Nanobody variants against a bacterial glutaredoxin

Target, bacterial glutaredoxin: MQVLSYGTSWCAQTQLLRRLLDRLGVPYRYVDLETHPEVHPTLRFLTGGRLSHPVVYVGGEVLVEPTPAELERALWRRGYLWW

Starting nanobody, numbered sequentially along the chain: QVQLQESGGGLVQAGGSLRLSCAASGSFSSISTMGWYRQAPGKQRELVAHSTSGGSTNYADSVKGRFTISRDNAKNTVYLQMNSLKPEDTAVYYCNALILTRRGYLRLYWGQGTQVTVSS

A model of the two together, with the target as the first chain:
């Protein structure tokens, strides 16, 4: 599994990106930042020192606060989507 | 086309010091965050320290006051000065970097890891 979604349950953008992954049939792991505070230092690393969210990790690529279009393009770029 | 080259690991007695280095090479636009993670046997990989290109740093609580991260942006190199080492610092230490590629994408790169062993 190489797709990770970091966010919170109250963040609409987080849930929008999760719905996109579900619609595209892409398996991913969701990490809720309120119930998993142990990942906060890693998220600060991935965001250049801030605790920004949502963040999606796609097979080696890091997307900070992506739009749905940016996430979909990254999934294509990284080989997660059908032709 | 990006490689991270680590050096400086080894065996040291408790209370001793080691300095780790990690240099990034290859083709890229810029480096955002560089840092160090470690993984002890049977444990999850954890952040030790990181440094942004602007000089902001962050440390795990377990190493604050003993470890110092520093960075030479001209050499694309990050260092970890580890003082007052304890047996619980024993782990494989991994360098990583968040790098903006020439095509404009942020990618995470990892070194191969270097063993640090602290004997009592």
């Amino acid at each position: 599994m190489q797709v990770l979604s970091y966010g919170t349950s109250w963040c609409a953008q987080t849930q929008l990106l999760r719905r996109l992954l579900d619609r595209l049939g892409v398996p991913y792991r969701y990490v809720d930042l309120e119930t998993h505070p142990e990942v906060h230092p890693t998220l600060r690393f991935l965001t250049g020192g801030r605790l920004s969210h949502p963040v999606v990790y796609v097979g080696g690529e890091v997307l900070v606060e992506p739009t749905p279009a940016e996430l979909e393009r990254a999934l294509w770029r990284r080989g997660y989507l059908w032709w | 086309q990006v490689q991270l080259q680590e050096s400086g690991g080894g065996l040291v007695q408790a209370g001793g010091s080691l300095r780790l280095s990690c240099a990034a090479s290859g083709s890229f636009s810029s480096i955002s965050t560089m840092g160090w993670y470690r993984q002890a046997p049977g444990k999850q990989r954890e952040l030790v320290a990181h440094s942004t290109s602007g000089g902001s740093t962050n440390y795990a609580d377990s190493v604050k006051g003993r470890f110092t991260i520093s960075r030479d942006n001209a050499k694309n190199t990050v260092y970890l000065q580890m003082n007052s080492l304890k047996p619980e610092d024993t782990a494989v230490y991994y360098c990583n970097a968040l790098i903006l590629t020439r095509r404009g994408y942020l990618r995470l790169y990892w070194g191969q890891g270097t063993q640090v062993t602290v004997s009592s």

All structures and binding effects described here were predicted by computation, and none was measured in an experiment.

The first mutant combined G54I in the binder's CDR2 with R107M in CDR3. G54 had no steady contact, and R107 sat near the like-charged target R78. Predicted binding was about unchanged, so the starting design remained the current lead. The nanobody docked differently, with I54 against target R78 and M107 against target E38 and V39, which obscured any benefit of removing the charge.

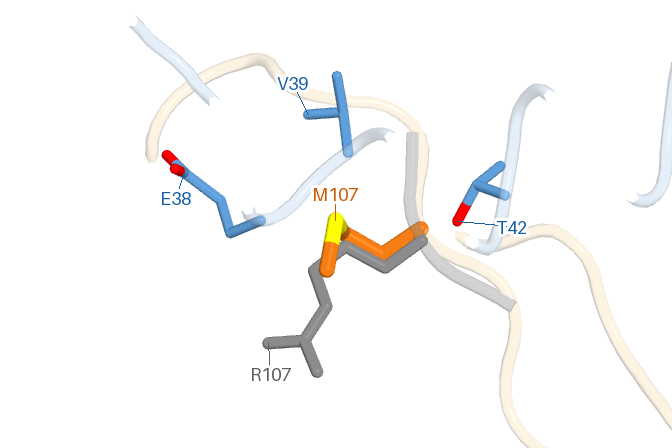
R107M near target E38, V39 and T42, with the old binder laid onto the new pose (old side chain gray, new orange, target residues blue). These views use one predicted model apiece and draw its polar contacts as dashes; the text counts only contacts that most of the models share.

G104E and R107G changed a CDR3 glycine with no steady contact and the same arginine near target R78. The pair was predicted to destabilize the complex severely. No reliable binding mode emerged, possibly because removing one glycine and adding another altered the loop's shape.

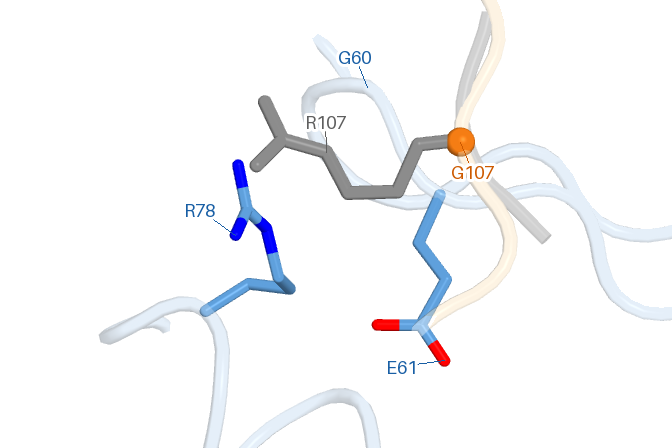
R107G laid onto the earlier pose, with target G60, E61 and R78.

Next came A97V and L106H in CDR3. A97 grazed target F45, while L106 made a backbone-to-backbone hydrogen bond with target V62. This mutant outperformed the start in silico and became the current lead. Both positions kept those interactions, and binder L108 gained contact with target L46. A subtle shift of the loop may have helped, but this comparison could not separate the swaps.

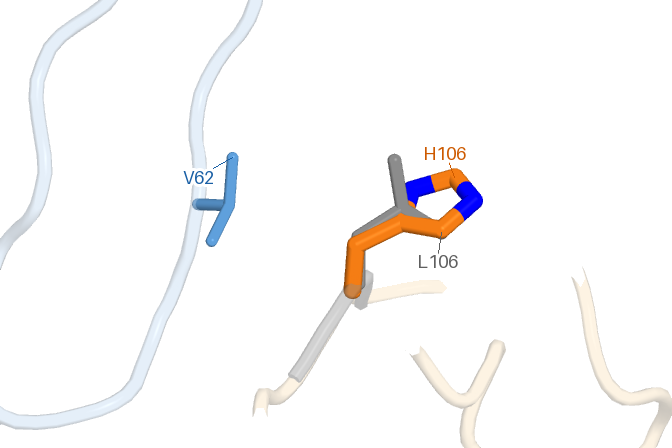
L106H beside target V62.

Y105F was then paired with L108N. Y105 lay against target E61 and R77 and hydrogen-bonded to R77. L108 nestled among target F45, L46, Y57 and V62, its backbone bonded to that of target G60. The mutant was expected to be a far weaker binder and could not be placed with confidence. Losing the tyrosine hydroxyl or putting a polar amide into a hydrophobic patch could each have been costly.

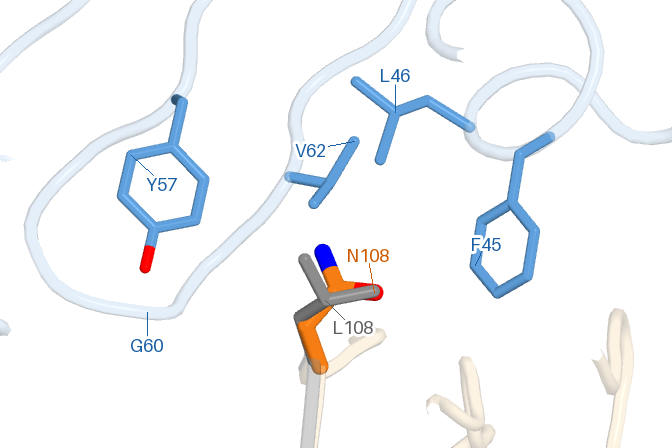
L108N laid onto the earlier pose, with target F45, L46, Y57, G60 and V62.

H50L and L108V replaced the CDR2 histidine resting on target R44 and F45, and the leucine in that hydrophobic patch. In silico, the result underperformed the current lead by a wide margin. It had no dependable pose. Valine may have been too short to fill the patch, and leucine lacked histidine's polar ring.

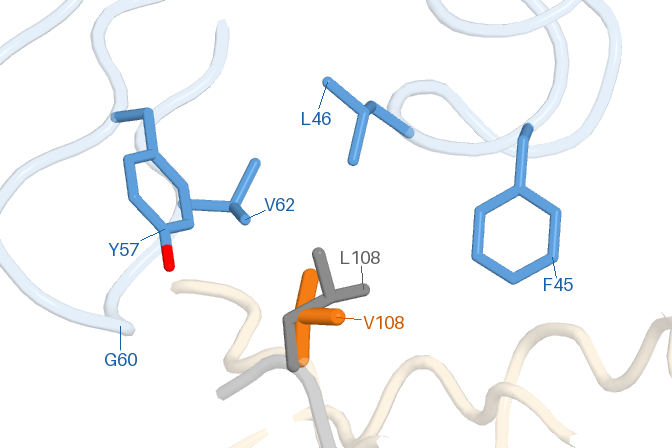
L108V laid onto the earlier pose, with target F45, L46, Y57, G60 and V62.

Y105M with L108I again changed the tyrosine on target E61 and R77 and the leucine by target F45. This mutant was predicted to bind much more weakly, and its docking was uncertain. Methionine offered neither ring nor hydroxyl, while isoleucine, which branches nearer the backbone than leucine, may have fitted poorly.

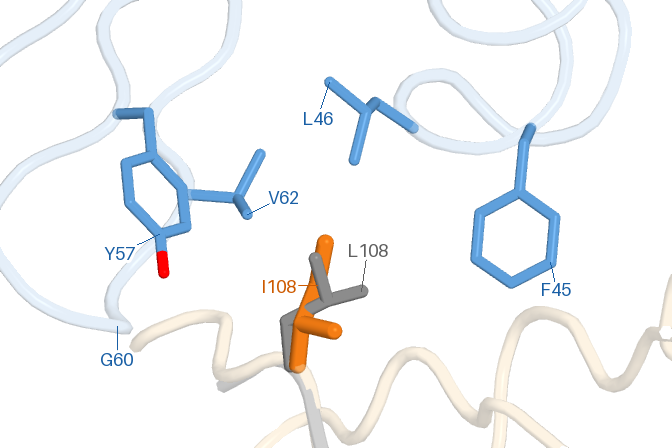
L108I, from the mutant with Y105M, laid onto the earlier pose near target F45, L46, Y57 and V62.

Y105R and L108I altered the same contacts, this time placing a positive side chain by target E61 and R77. Strong destabilization of the complex was predicted, with no trustworthy pose. Repulsion from R77 might have outweighed attraction to E61, although L108I could have explained both this result and the previous one.

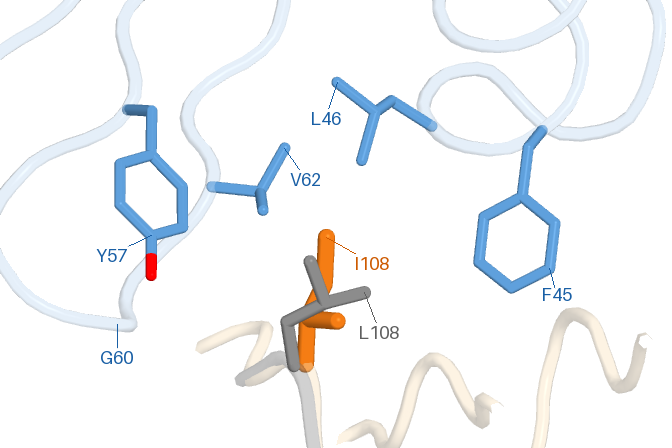
L108I, from the mutant with Y105R, laid onto the earlier pose near target F45, L46, Y57 and V62.

T33S in CDR1 came with N58D in CDR2. T33 touched target F45 and hydrogen-bonded to its backbone, whereas N58 only brushed target R44. The swaps were predicted to stabilize the complex and joined A97V and L106H in the current lead. S33 kept the threonine's interactions, and D58 settled against target P41 and R44, forming a salt bridge with R44. Binder H50 gained a hydrogen bond to the target P41 backbone and binder T52 reached target G49, while framework Y37 lost its contacts with target T42 and F45. The new charge pair was a plausible cause, though neither swap was tested alone.

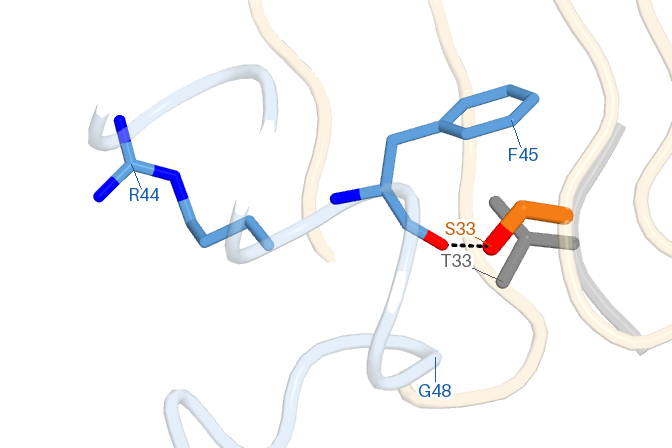
T33S with target R44, F45 and G48.

G35Y put a large ring at a CDR1 position that had only skimmed target F45. Much weaker binding was predicted. No convincing pose was found, suggesting that there was no room for tyrosine so near F45.

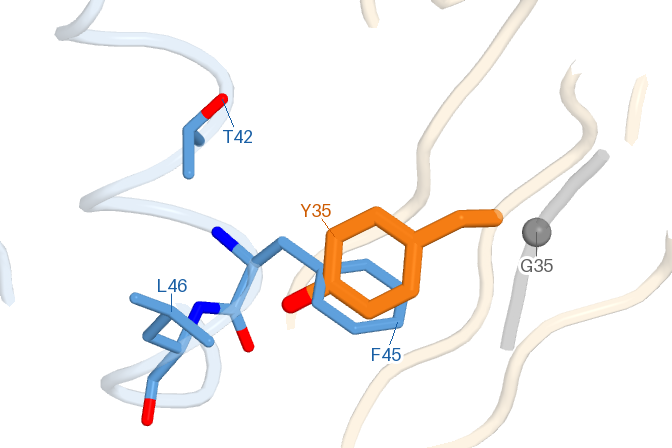
G35Y laid onto the earlier pose, with target T42, F45 and L46.

M34Y and D58K changed a CDR1 residue in marginal contact with target F45 and the aspartate paired with target R44. This mutant heavily underperformed in silico. The nanobody adopted another pose, in which neither new residue held a steady contact. Lysine probably repelled R44, and tyrosine at the usually inward-facing position 34 may have strained the nanobody's core.

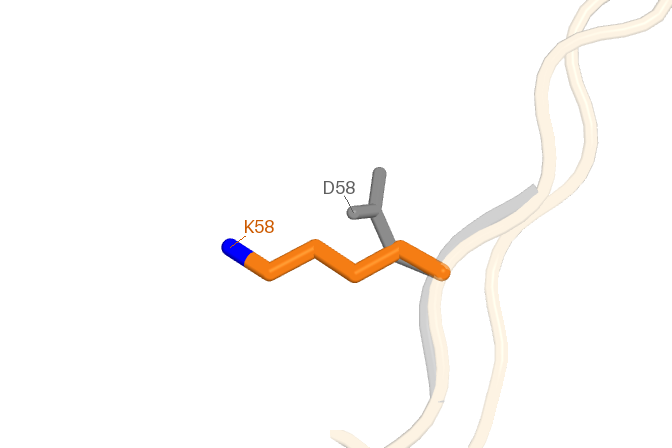
D58K, with the old binder laid onto the new pose and no target residue close enough to draw.

G54I was then tried alone. In the current lead, G54 shared a backbone hydrogen bond with target G48. The mutant was expected to bind about equally well and was not kept. I54 leaned on target G49 in place of that bond, so the gain and loss may have cancelled.

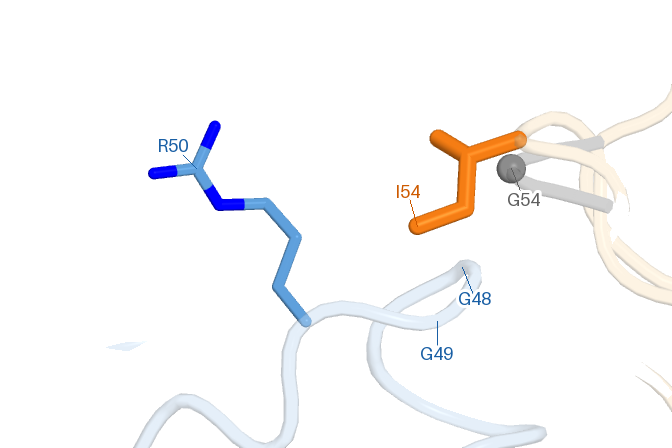
G54I with target G48, G49 and R50.

L108Y, also alone, enlarged the residue lodged among target F45, L46, Y57 and V62. It was predicted to destabilize the complex greatly, and no pose could be assigned with confidence. The patch apparently could not accommodate a bulkier ring with a polar tip.

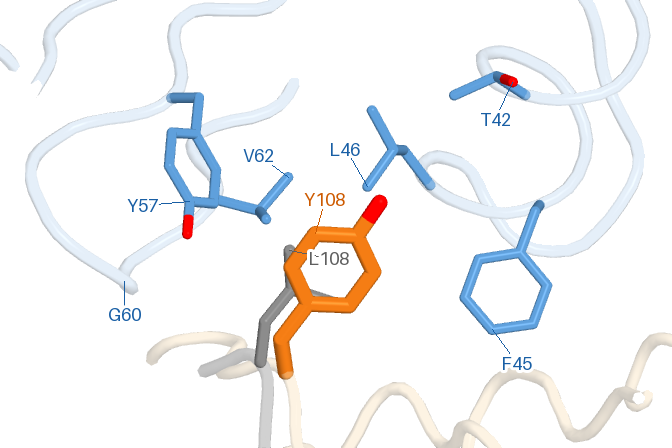
L108Y with target T42, F45, L46, Y57, G60 and V62.

G35N and L108Q introduced amides at the glycine bordering target F45 and the leucine in the hydrophobic patch. A far weaker binder was expected, and the docking was unresolved. Crowding at position 35 and burial of a polar group at 108 were both possible causes.

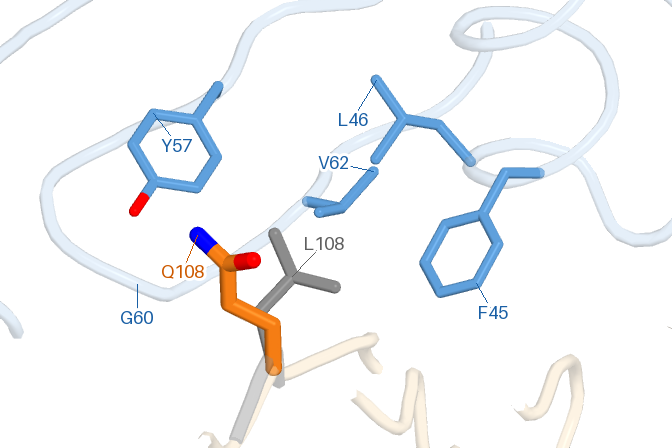
L108Q laid onto the earlier pose, with target F45, L46, Y57, G60 and V62.

H50M and D58Y both lay in CDR2. H50 contacted target R44 and F45 and bonded to the target P41 backbone, while D58 touched P41 and formed the salt bridge with R44. The mutant performed on a par with the current lead in silico and was not carried forward. M50 still met R44 and F45, and Y58 rested on P41, but the polar links were gone. Binder Y37 regained its hydrogen bond to target T42, binder L47 reached target F45, and binder T52 left target G49. The new contacts may have compensated, implying that the salt bridge was replaceable.

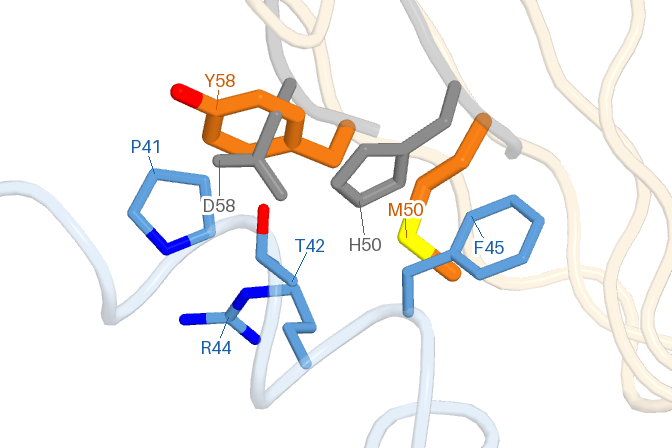
H50M and D58Y with target P41, T42, R44 and F45.

H106L restored the original residue where histidine had held target V62 through a backbone hydrogen bond. This mutant was predicted to bind more tightly and became the current lead. L106 kept the bond and also packed against V62, probably a better hydrophobic match. In hindsight, this pointed to A97V as the helpful half of the earlier pair, although other positions had changed since.

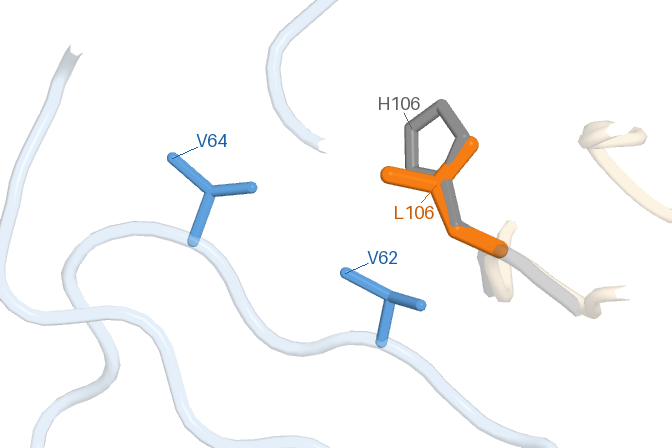
H106L with target V62 and V64.

D58R and L108A reversed the charge facing target R44 and shortened the leucine lying on target F45 and Y57. The mutant was predicted to bind far more weakly than the current lead. In its altered pose, R58 had no steady partner, while A108 touched F45 and hydrogen-bonded through its backbone to target T42. Charge repulsion and an underfilled patch may both have disfavored the earlier arrangement.

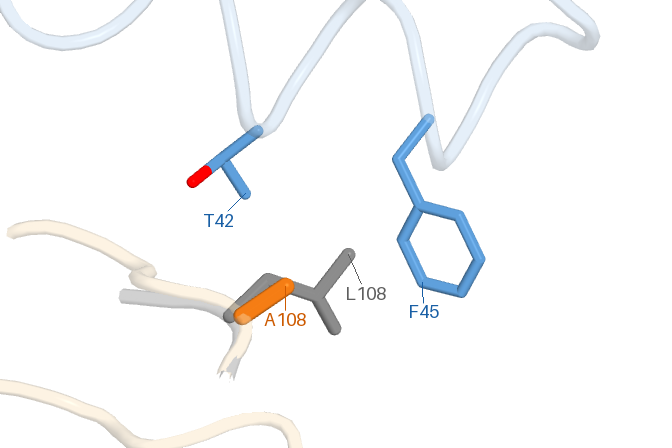
L108A near target T42 and F45, with the old binder laid onto the new pose.

The best design overall carried T33S, N58D and A97V. It far outperformed the starting nanobody in silico, and its interface was modelled with confidence.

Final nanobody: QVQLQESGGGLVQAGGSLRLSCAASGSFSSISSMGWYRQAPGKQRELVAHSTSGGSTDYADSVKGRFTISRDNAKNTVYLQMNSLKPEDTAVYYCNVLILTRRGYLRLYWGQGTQVTVSS

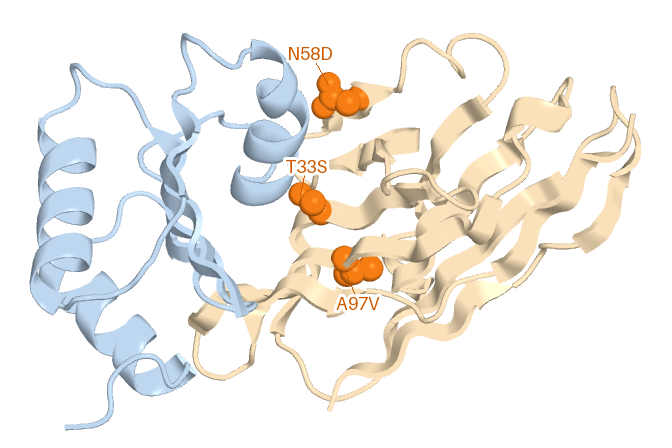
The final complex, with the target pale blue, the binder pale orange and side chains that differ from the start as orange spheres.

The predictions favored a binder that covered target F45 and its hydrophobic neighbors, using S33, H50, N96, L98 and L108. Leucine was preferred at 108: every mutant that replaced it did much worse, although only L108Y was tested alone. Leucine also suited 106 better than histidine, and the backbones of binder 106 and 108 bonded to target V62 and G60. Valine at 97 seemed useful, for reasons its own contacts did not explain.

Around that center, the predictions favored a small hydroxyl side chain at binder 33, aspartate at 58 opposite target R44, and tyrosine at 105 against target E61 and R77, though Y105 was only ever changed alongside L108. Methionine at 50 with tyrosine at 58 was tolerated, as was isoleucine at 54. The models argued against bulk at binder 35 and, on the evidence of paired swaps only, against a positive charge at 58 or combining G104E with R107G.